# Editing a minibinder against Tse2

The target was the Tse2 ADP-ribosyltransferase toxin domain-containing protein from Gammaproteobacteria.

Target sequence: MKTIENLLISRGQLDRIYVGSLKLYLWRSLHKSSKSRNPFYPDFEEREIRAGVLRAPDVEVVKLENGVEVVKSVLGQGTSLFDRPGAFGESNWTYFEIPEGTEIPNGLIITKDSFNKRFNATHYSISPNYDMPKHQFIQLLDILARNAESRKRLLINV

Starting binder sequence: DDMIEEVLQHAHASSGKSAASLERQMEHMVEVMRREKAAAGASEAILEEMQRLLERFRRELAEADARGDEERAVDLLLDALREVNAIYRQ

Structure prediction before any mutation:
Amino acid sequence: MKTIENLLISRGQLDRIYVGSLKLYLWRSLHKSSKSRNPFYPDFEEREIRAGVLRAPDVEVVKLENGVEVVKSVLGQGTSLFDRPGAFGESNWTYFEIPEGTEIPNGLIITKDSFNKRFNATHYSISPNYDMPKHQFIQLLDILARNAESRKRLLINV
Amino acid sequence: DDMIEEVLQHAHASSGKSAASLERQMEHMVEVMRREKAAAGASEAILEEMQRLLERFRRELAEADARGDEERAVDLLLDALREVNAIYRQ
């Protein structure tokens, strides 16, 4: 089976793979125009933020003949994260944390992408590790969100 | 300036930063700006200058994309946005 994890292993890029218990603190930058009920959902479709400003979809979705939507597993596609809160300021963005120690559910992978000099932060992606139904990807992201919240509460109460 | 920063924030906040999506962003910006300038009575020369800029951007982006040069592609978008904004303000 082709997975992002196996692709990175085959390239000798093990330092880019984050599965299981997350080994660093990460932040999701969510634009305030988002109507998503879970901050870790990617944009599945293009959106016009305002006149002249487009936001590209974060993932490729293909619709099968039976009507099922499948999210493609592509390295670098998925929900964008940074290793720093506040990368885009606070006027138009809200920041949601994924604490170190958060359990990443099987089927998701977090990958290290590149350092962004403009925003002084390293980009990471939450991706499906393999092609999967959109509904399944959403369910896994809901689990991730619950795991992140549970980890956050544990850290506060310790 | 705020518009350019916003475009760059969304490009970097989106994992779908392909040549196709950068092209769509520039095409949309030019479409909106040309429409507004035409409604305001701008000369045909200004509208044509914006279109020539878009055509040049497409060619340069295609060259960068053929080489897999993502850093260049983002720089091309930034430069094109600055240039079209300068034409828009004439």

All structures and binding outcomes here were computed by a structure prediction model, and none was measured experimentally.

## Helix 1 and the adjoining loop

The first mutant combined p.Gln9Glu and p.His10Leu in the binder's helix 1. Gln9 had packed against the target's Phe88, Trp93 and Phe119 and hydrogen-bonded to Trp93. His10 had hydrogen-bonded to the target's His31 and Arg55, also lying against Ile49 and Trp93. The mutant scored far below the starting design, which remained the running best. No reliable binding pose emerged. Placing a charge among aromatic rings and removing histidine's hydrogen bonds could each have been costly, but their effects could not be separated.

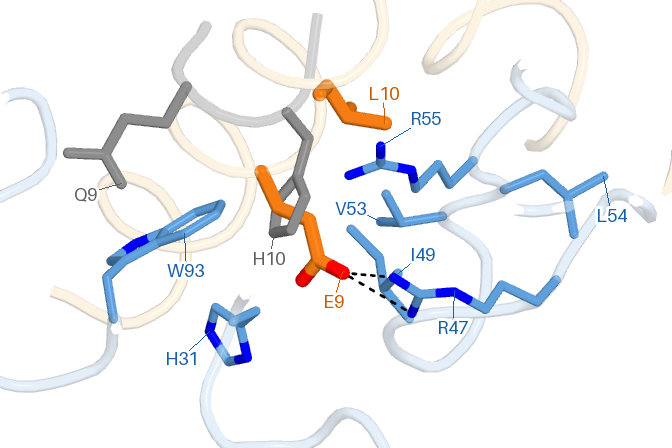
The p.Gln9Glu and p.His10Leu edits near the target's His31, Arg55 and Trp93, with old side chains gray, new ones orange and target residues blue. Here and below, any dashes link polar atoms that lie close in one sampled model; the text goes by what most predictions agree on, which may be fewer bonds.

Next came p.Met3Glu with p.Ser15Gly. Met3, in helix 1, had only grazed the target's Arg50, Ala51 and Val53. Ser15, in the following loop, had hydrogen-bonded through its backbone to the target's Asp58, bonded to the backbones of Gly76 and Gly78, and rested on Gln77. The pair was predicted to destabilize the complex severely. Glu3 gained a salt bridge to Arg50, but the binder shifted, and Gly15 made only a backbone hydrogen bond to the target's Ser80. Losing the serine may have unmoored the loop, although neither edit was tested alone.

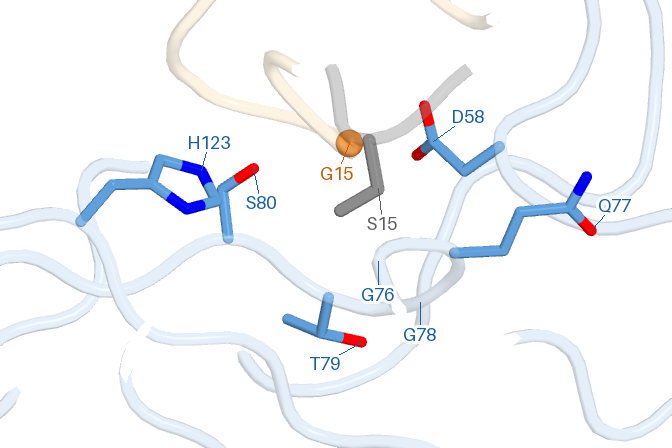
The p.Ser15Gly edit beside the target's Asp58, Gly76, Gln77, Gly78 and Ser80.

## Helix 4 and the contact with Arg50

In helix 4, p.Glu70Gln neutralized a residue with no lasting target contact. This mutant scored level with the running best and was not kept. Gln70 also stayed clear of the target, and a salt bridge between the binder's Glu5 and the target's Arg118 disappeared without evident cost.

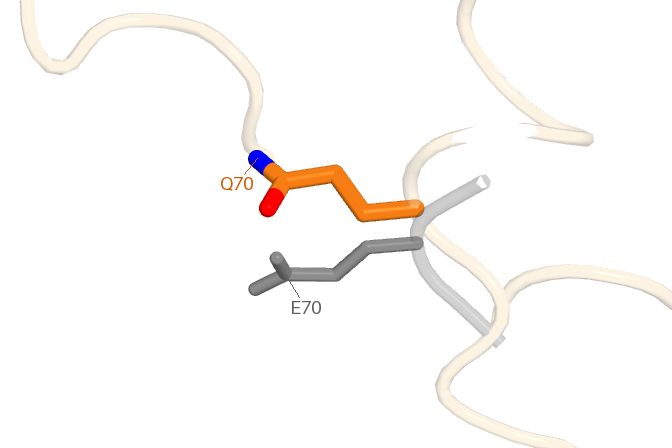
The p.Glu70Gln edit, with no target residue near enough to draw.

The edit p.Glu6Lys reversed a charge in helix 1, where Glu6 had formed a salt bridge with the target's Arg50 and packed against Val53. The result scored far below the running best. The model could not place this binder with confidence, probably because an attraction to Arg50 had become a repulsion.

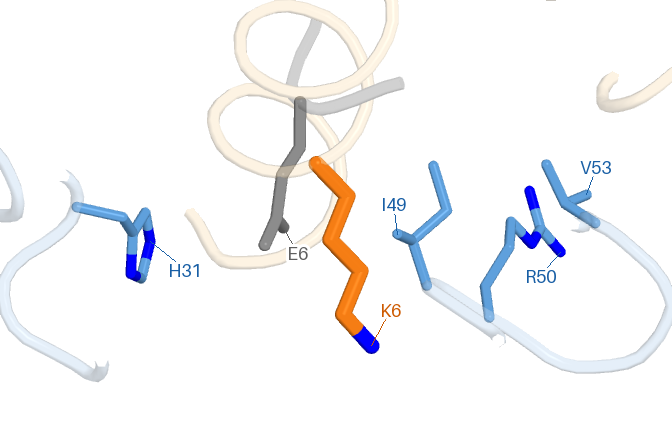
The p.Glu6Lys edit near the target's Arg50 and Val53.

## The loop and helices 2 to 4

The following mutant paired p.Ser18Arg in the loop with p.Leu78Ala in helix 4. Ser18 had made no persistent contact, and Leu78 had only brushed the target's Arg118. Together the edits were predicted to stabilize the complex, and both passed into the new running best. Arg18 just reached the target's Gln77, while Ala78 stood clear. Such faint contacts did not explain the gain or reveal which edit supplied it.

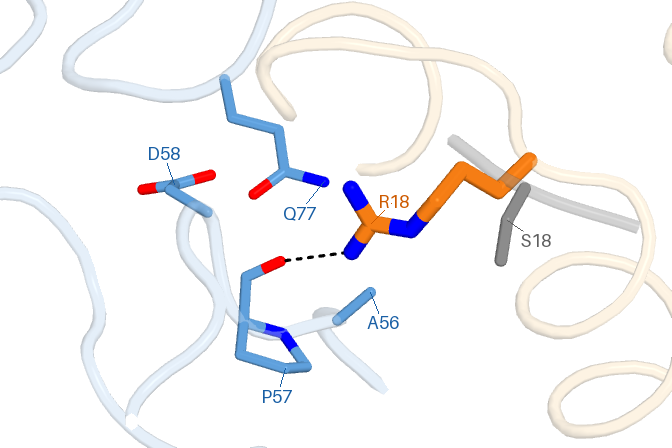
The p.Ser18Arg edit near the target's Pro57, Asp58 and Gln77.

In helix 3, p.Gln51Glu added a charge where glutamine had not engaged the target. Predicted stability was essentially unchanged, and the edit was left behind. Glu51 made no lasting contact either, consistent with a position outside the interface.

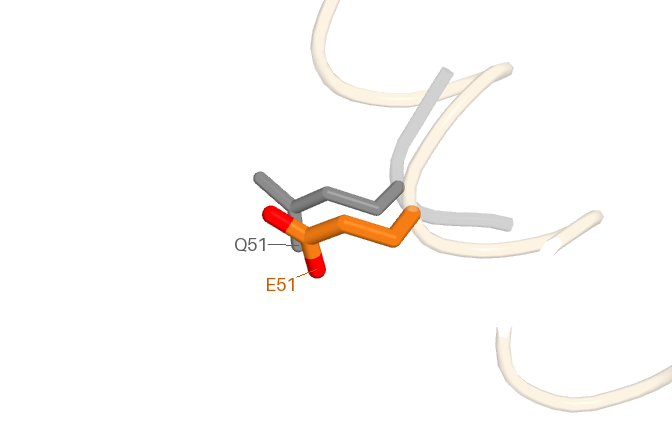
The p.Gln51Glu edit, with no target residue within drawing range.

With p.Met29Asp, helix 2 lost a methionine that had lain against the target's Gly52. The mutant scored below the running best. Asp29 still touched Gly52, as did the binder's Met3 now, but Gln9 lost a hydrogen bond to the backbone of the target's Phe88. Glycine offers no side chain to compensate a charge, so a flexible hydrophobic residue probably suited that surface better.

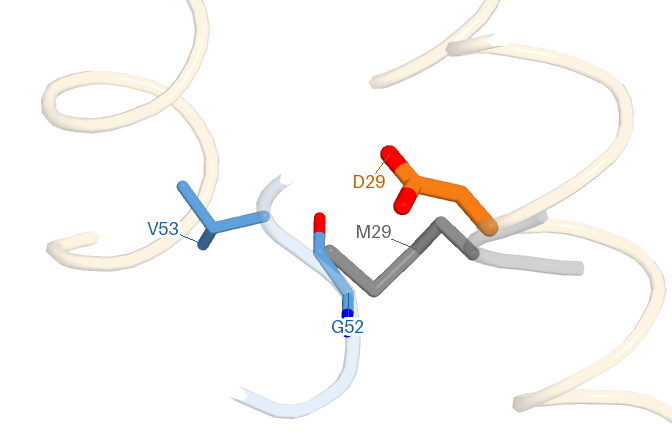
The p.Met29Asp edit beside the target's Gly52 and Val53.

Back in the loop, p.Ser14Lys replaced a serine that, in the running best, only skimmed the target's Arg55, Pro57, Asp58 and Ser80. The edit was predicted to destabilize the complex. Yet Lys14 packed against the target's Ala56 and hydrogen-bonded to the Pro57 backbone, while the binder's Ser15 and Gly16 gained hydrogen bonds of their own. These contacts did not account for the loss, though a long, positive side chain may have been awkward near Arg55.

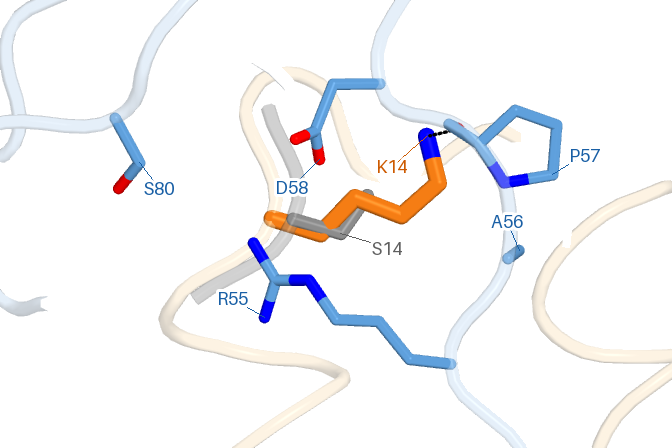
The p.Ser14Lys edit near the target's Arg55, Ala56, Pro57 and Asp58.

## Around Glu46, Gly52 and the aromatic patch

The edit p.Arg24His changed a helix 2 arginine that had formed a salt bridge with the target's Glu46 and packed against Leu54. It scored below the running best. His24 still touched Leu54 but offered Glu46 only a hydrogen bond, and the binder's Gln25 lost its bond to the backbone of the target's Gly52. A shorter, mostly neutral side chain was apparently a poor substitute opposite this acid.

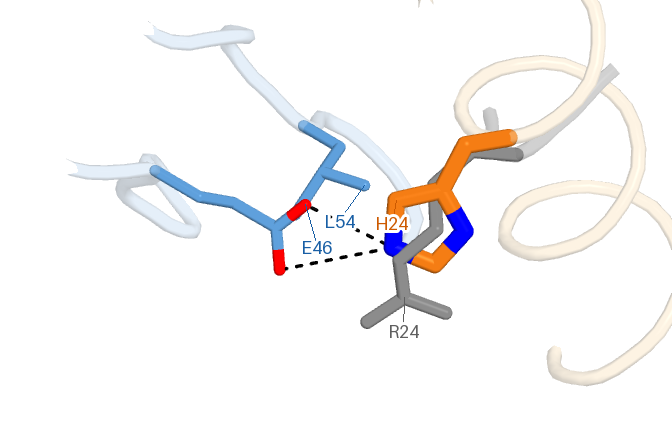
The p.Arg24His edit facing the target's Glu46 and Leu54.

Another mutant revisited p.Gln9Glu, this time with p.Gln25Leu. Gln9 had sat among the target's aromatic rings, hydrogen-bonding to Trp93 and the Phe88 backbone, while Gln25 had bonded to the backbones of the target's Gly52 and Leu54. A large destabilization was predicted. Glu9 kept the Trp93 bond and its packing on Phe88 and Phe119, but lost the backbone bond, and Leu25 merely leaned on Leu54. Unlike glutamine, neither replacement can ordinarily donate a side-chain hydrogen bond, which suggested a cause without singling out either edit.

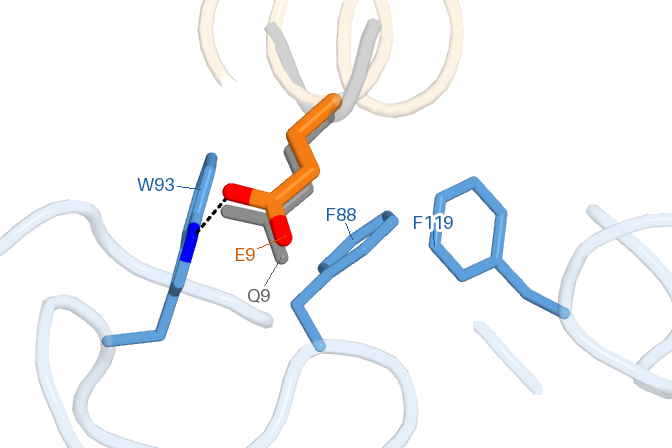
The p.Gln9Glu edit among the target's Phe88, Trp93 and Phe119.

Farther along helix 2, p.Val32Leu enlarged a residue that had rested on the target's Gly52. The mutant scored about even with the running best and was not adopted. Leu32 lay against the target's Ala51 instead, apparently trading one modest hydrophobic contact for another.

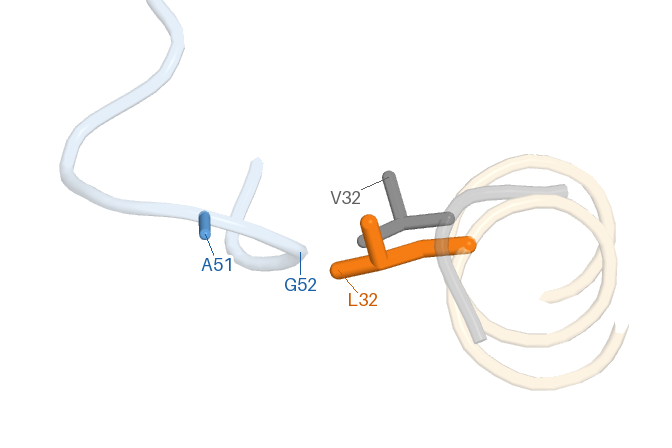
The p.Val32Leu edit beside the target's Ala51 and Gly52.

Near the start of the same helix, p.Ser21Gly removed a side chain in only glancing contact with the target's Ala56. This was predicted to destabilize the complex. Gly21 made no lasting contact, but so little was lost at the interface that glycine's tendency to loosen helices seemed the likelier explanation.

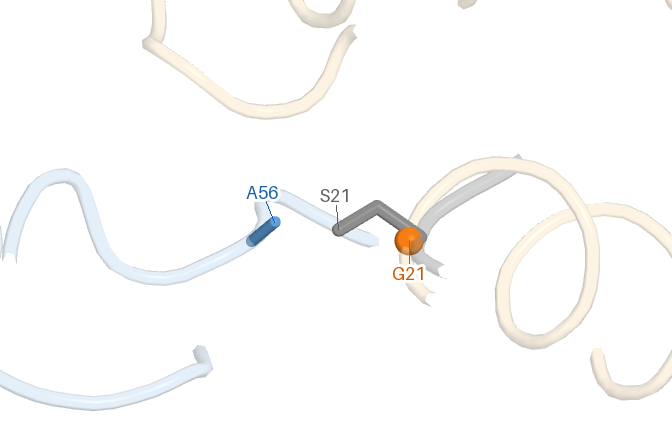
The p.Ser21Gly edit near the target's Ala56.

## Helices 4 and 1

The edit p.Val84Leu fell in helix 4, where valine had made no sustained contact with the target. The mutant scored above the running best and replaced it. Leu84 did not engage the target either, and the binder's Met3 stopped packing against the target's Arg50. Any benefit was probably internal, since leucine favors helices more than beta-branched valine does.

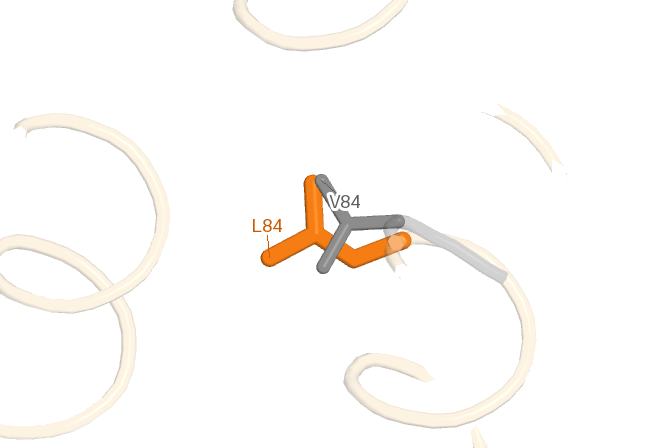
The p.Val84Leu edit, with no target residue close enough to show.

In helix 1, p.Ala11Leu enlarged an alanine that had no regular target contact, although its neighbors did. Predicted to stabilize the complex, the edit was carried into the new running best. Leu11 likewise stayed off the target. It may have filled space within the binder and steadied the helix, but the interface itself offered no explanation.

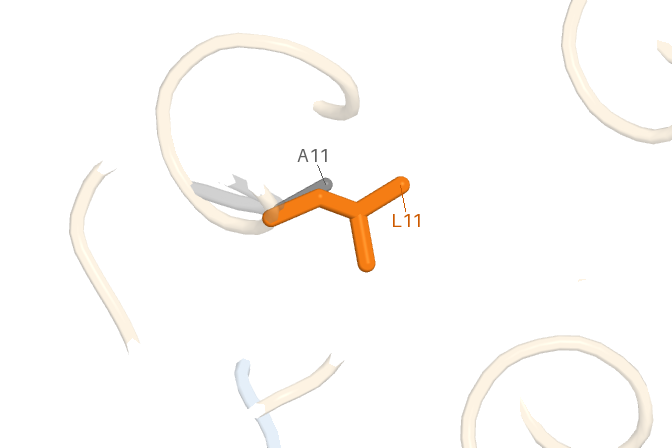
The p.Ala11Leu edit, with no target residue near enough to include.

## The contacts with Glu46, Arg118 and Glu48

Position 24 was changed again with p.Arg24Tyr, replacing the arginine that paired with the target's Glu46 and lay against Leu54. This mutant scored far below the running best. Tyr24 packed against both residues without a polar bond, while the binder's His28 and Val32 lost packing on the target's Glu48 and Gly52, respectively. Taken with the histidine mutant, this suggested that Glu46 was best served by a positive charge, less well by a hydrogen bond, and least by bulk alone.

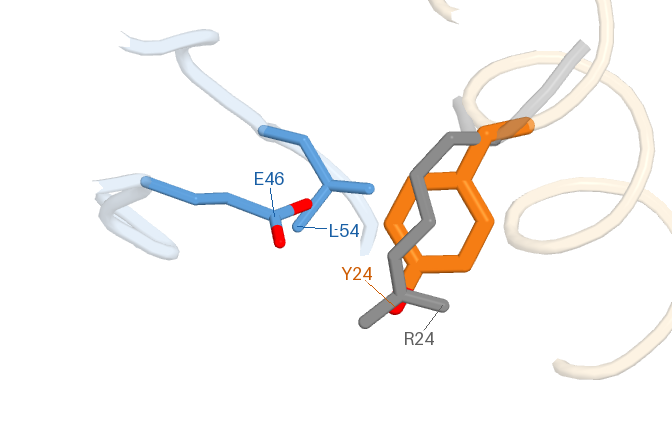
The p.Arg24Tyr edit facing the target's Glu46 and Leu54.

With p.Leu8Ser, helix 1 gave up a leucine that had packed against the target's Arg118. The prediction was a less stable complex. Ser8 hydrogen-bonded to Arg118, and the binder's Arg18 gained a bond to the backbone of the target's Pro57. Those bonds presumably did not repay the loss of hydrophobic packing along the arginine side chain.

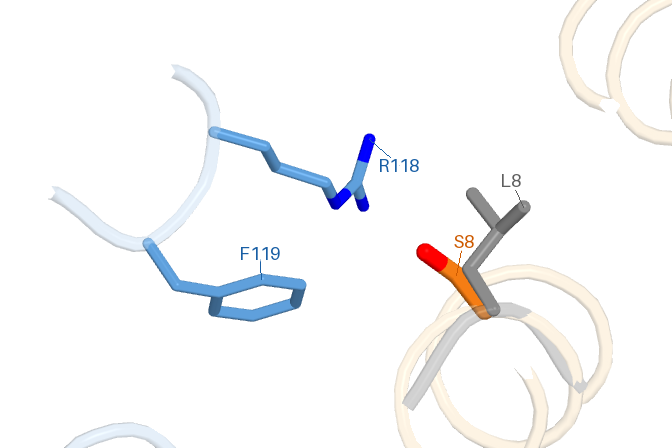
The p.Leu8Ser edit beside the target's Arg118 and Phe119.

The edits p.Gln9Ile and p.His28Ile were made together in helices 1 and 2. Gln9 had hydrogen-bonded to the target's Trp93 and packed against Phe88 and Phe119, while His28 had bonded to the target's Glu48 and lain against Gly52 and Leu54. The mutant scored far below the running best. It yielded no trustworthy pose, so new contacts could not be read. Isoleucine's side chain can make neither hydrogen bond, and either loss might have been responsible.

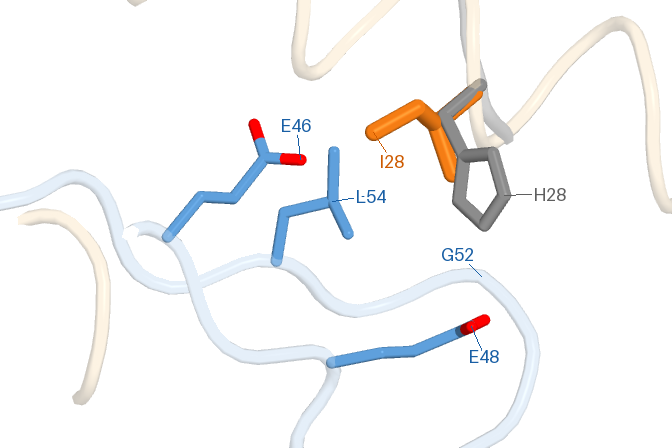
The p.His28Ile edit, laid onto the earlier design's pose, near the target's Glu48, Gly52 and Leu54.

## What the predictions favored against Tse2

The best design overall carried p.Ala11Leu, p.Ser18Arg, p.Leu78Ala and p.Val84Leu. It scored far above the starting design, with a confidently predicted interface. Of the new residues, only Arg18 held a steady target contact in that model, a salt bridge to Glu60.

Best binder sequence: DDMIEEVLQHLHASSGKRAASLERQMEHMVEVMRREKAAAGASEAILEEMQRLLERFRRELAEADARGDEERAVDLLADALRELNAIYRQ

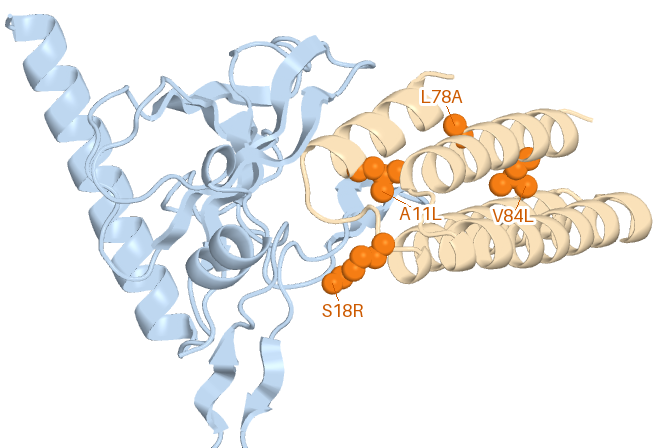
The whole final complex, with the target pale blue, the binder pale orange and side chains differing from the start shown as orange spheres.

The predictions favored an interface carried by helix 1, the adjoining loop and helix 2. Single edits supported an acid at binder position 6 opposite the target's Arg50, arginine at 24 opposite Glu46, and hydrophobic side chains at 8 against Arg118 and at 29 against Gly52. Serine was preferred to lysine at 14 and to glycine at 21, while valine and leucine served about equally at 32.

Paired edits argued, less directly, for keeping the binder's hydrogen-bonding residues: Gln9 at the target's aromatic patch, His10 at Arg55, Ser15 near Asp58, Gln25 along the Gly52 and Leu54 backbone, and His28 at Glu48. Away from the target, the predictions favored leucine at 11 and 84, perhaps for supporting the fold. They disfavored breaking the charge pairs at 6 and 24, putting an acid against Gly52, and exchanging the hydrogen-bonding residues for purely hydrophobic ones.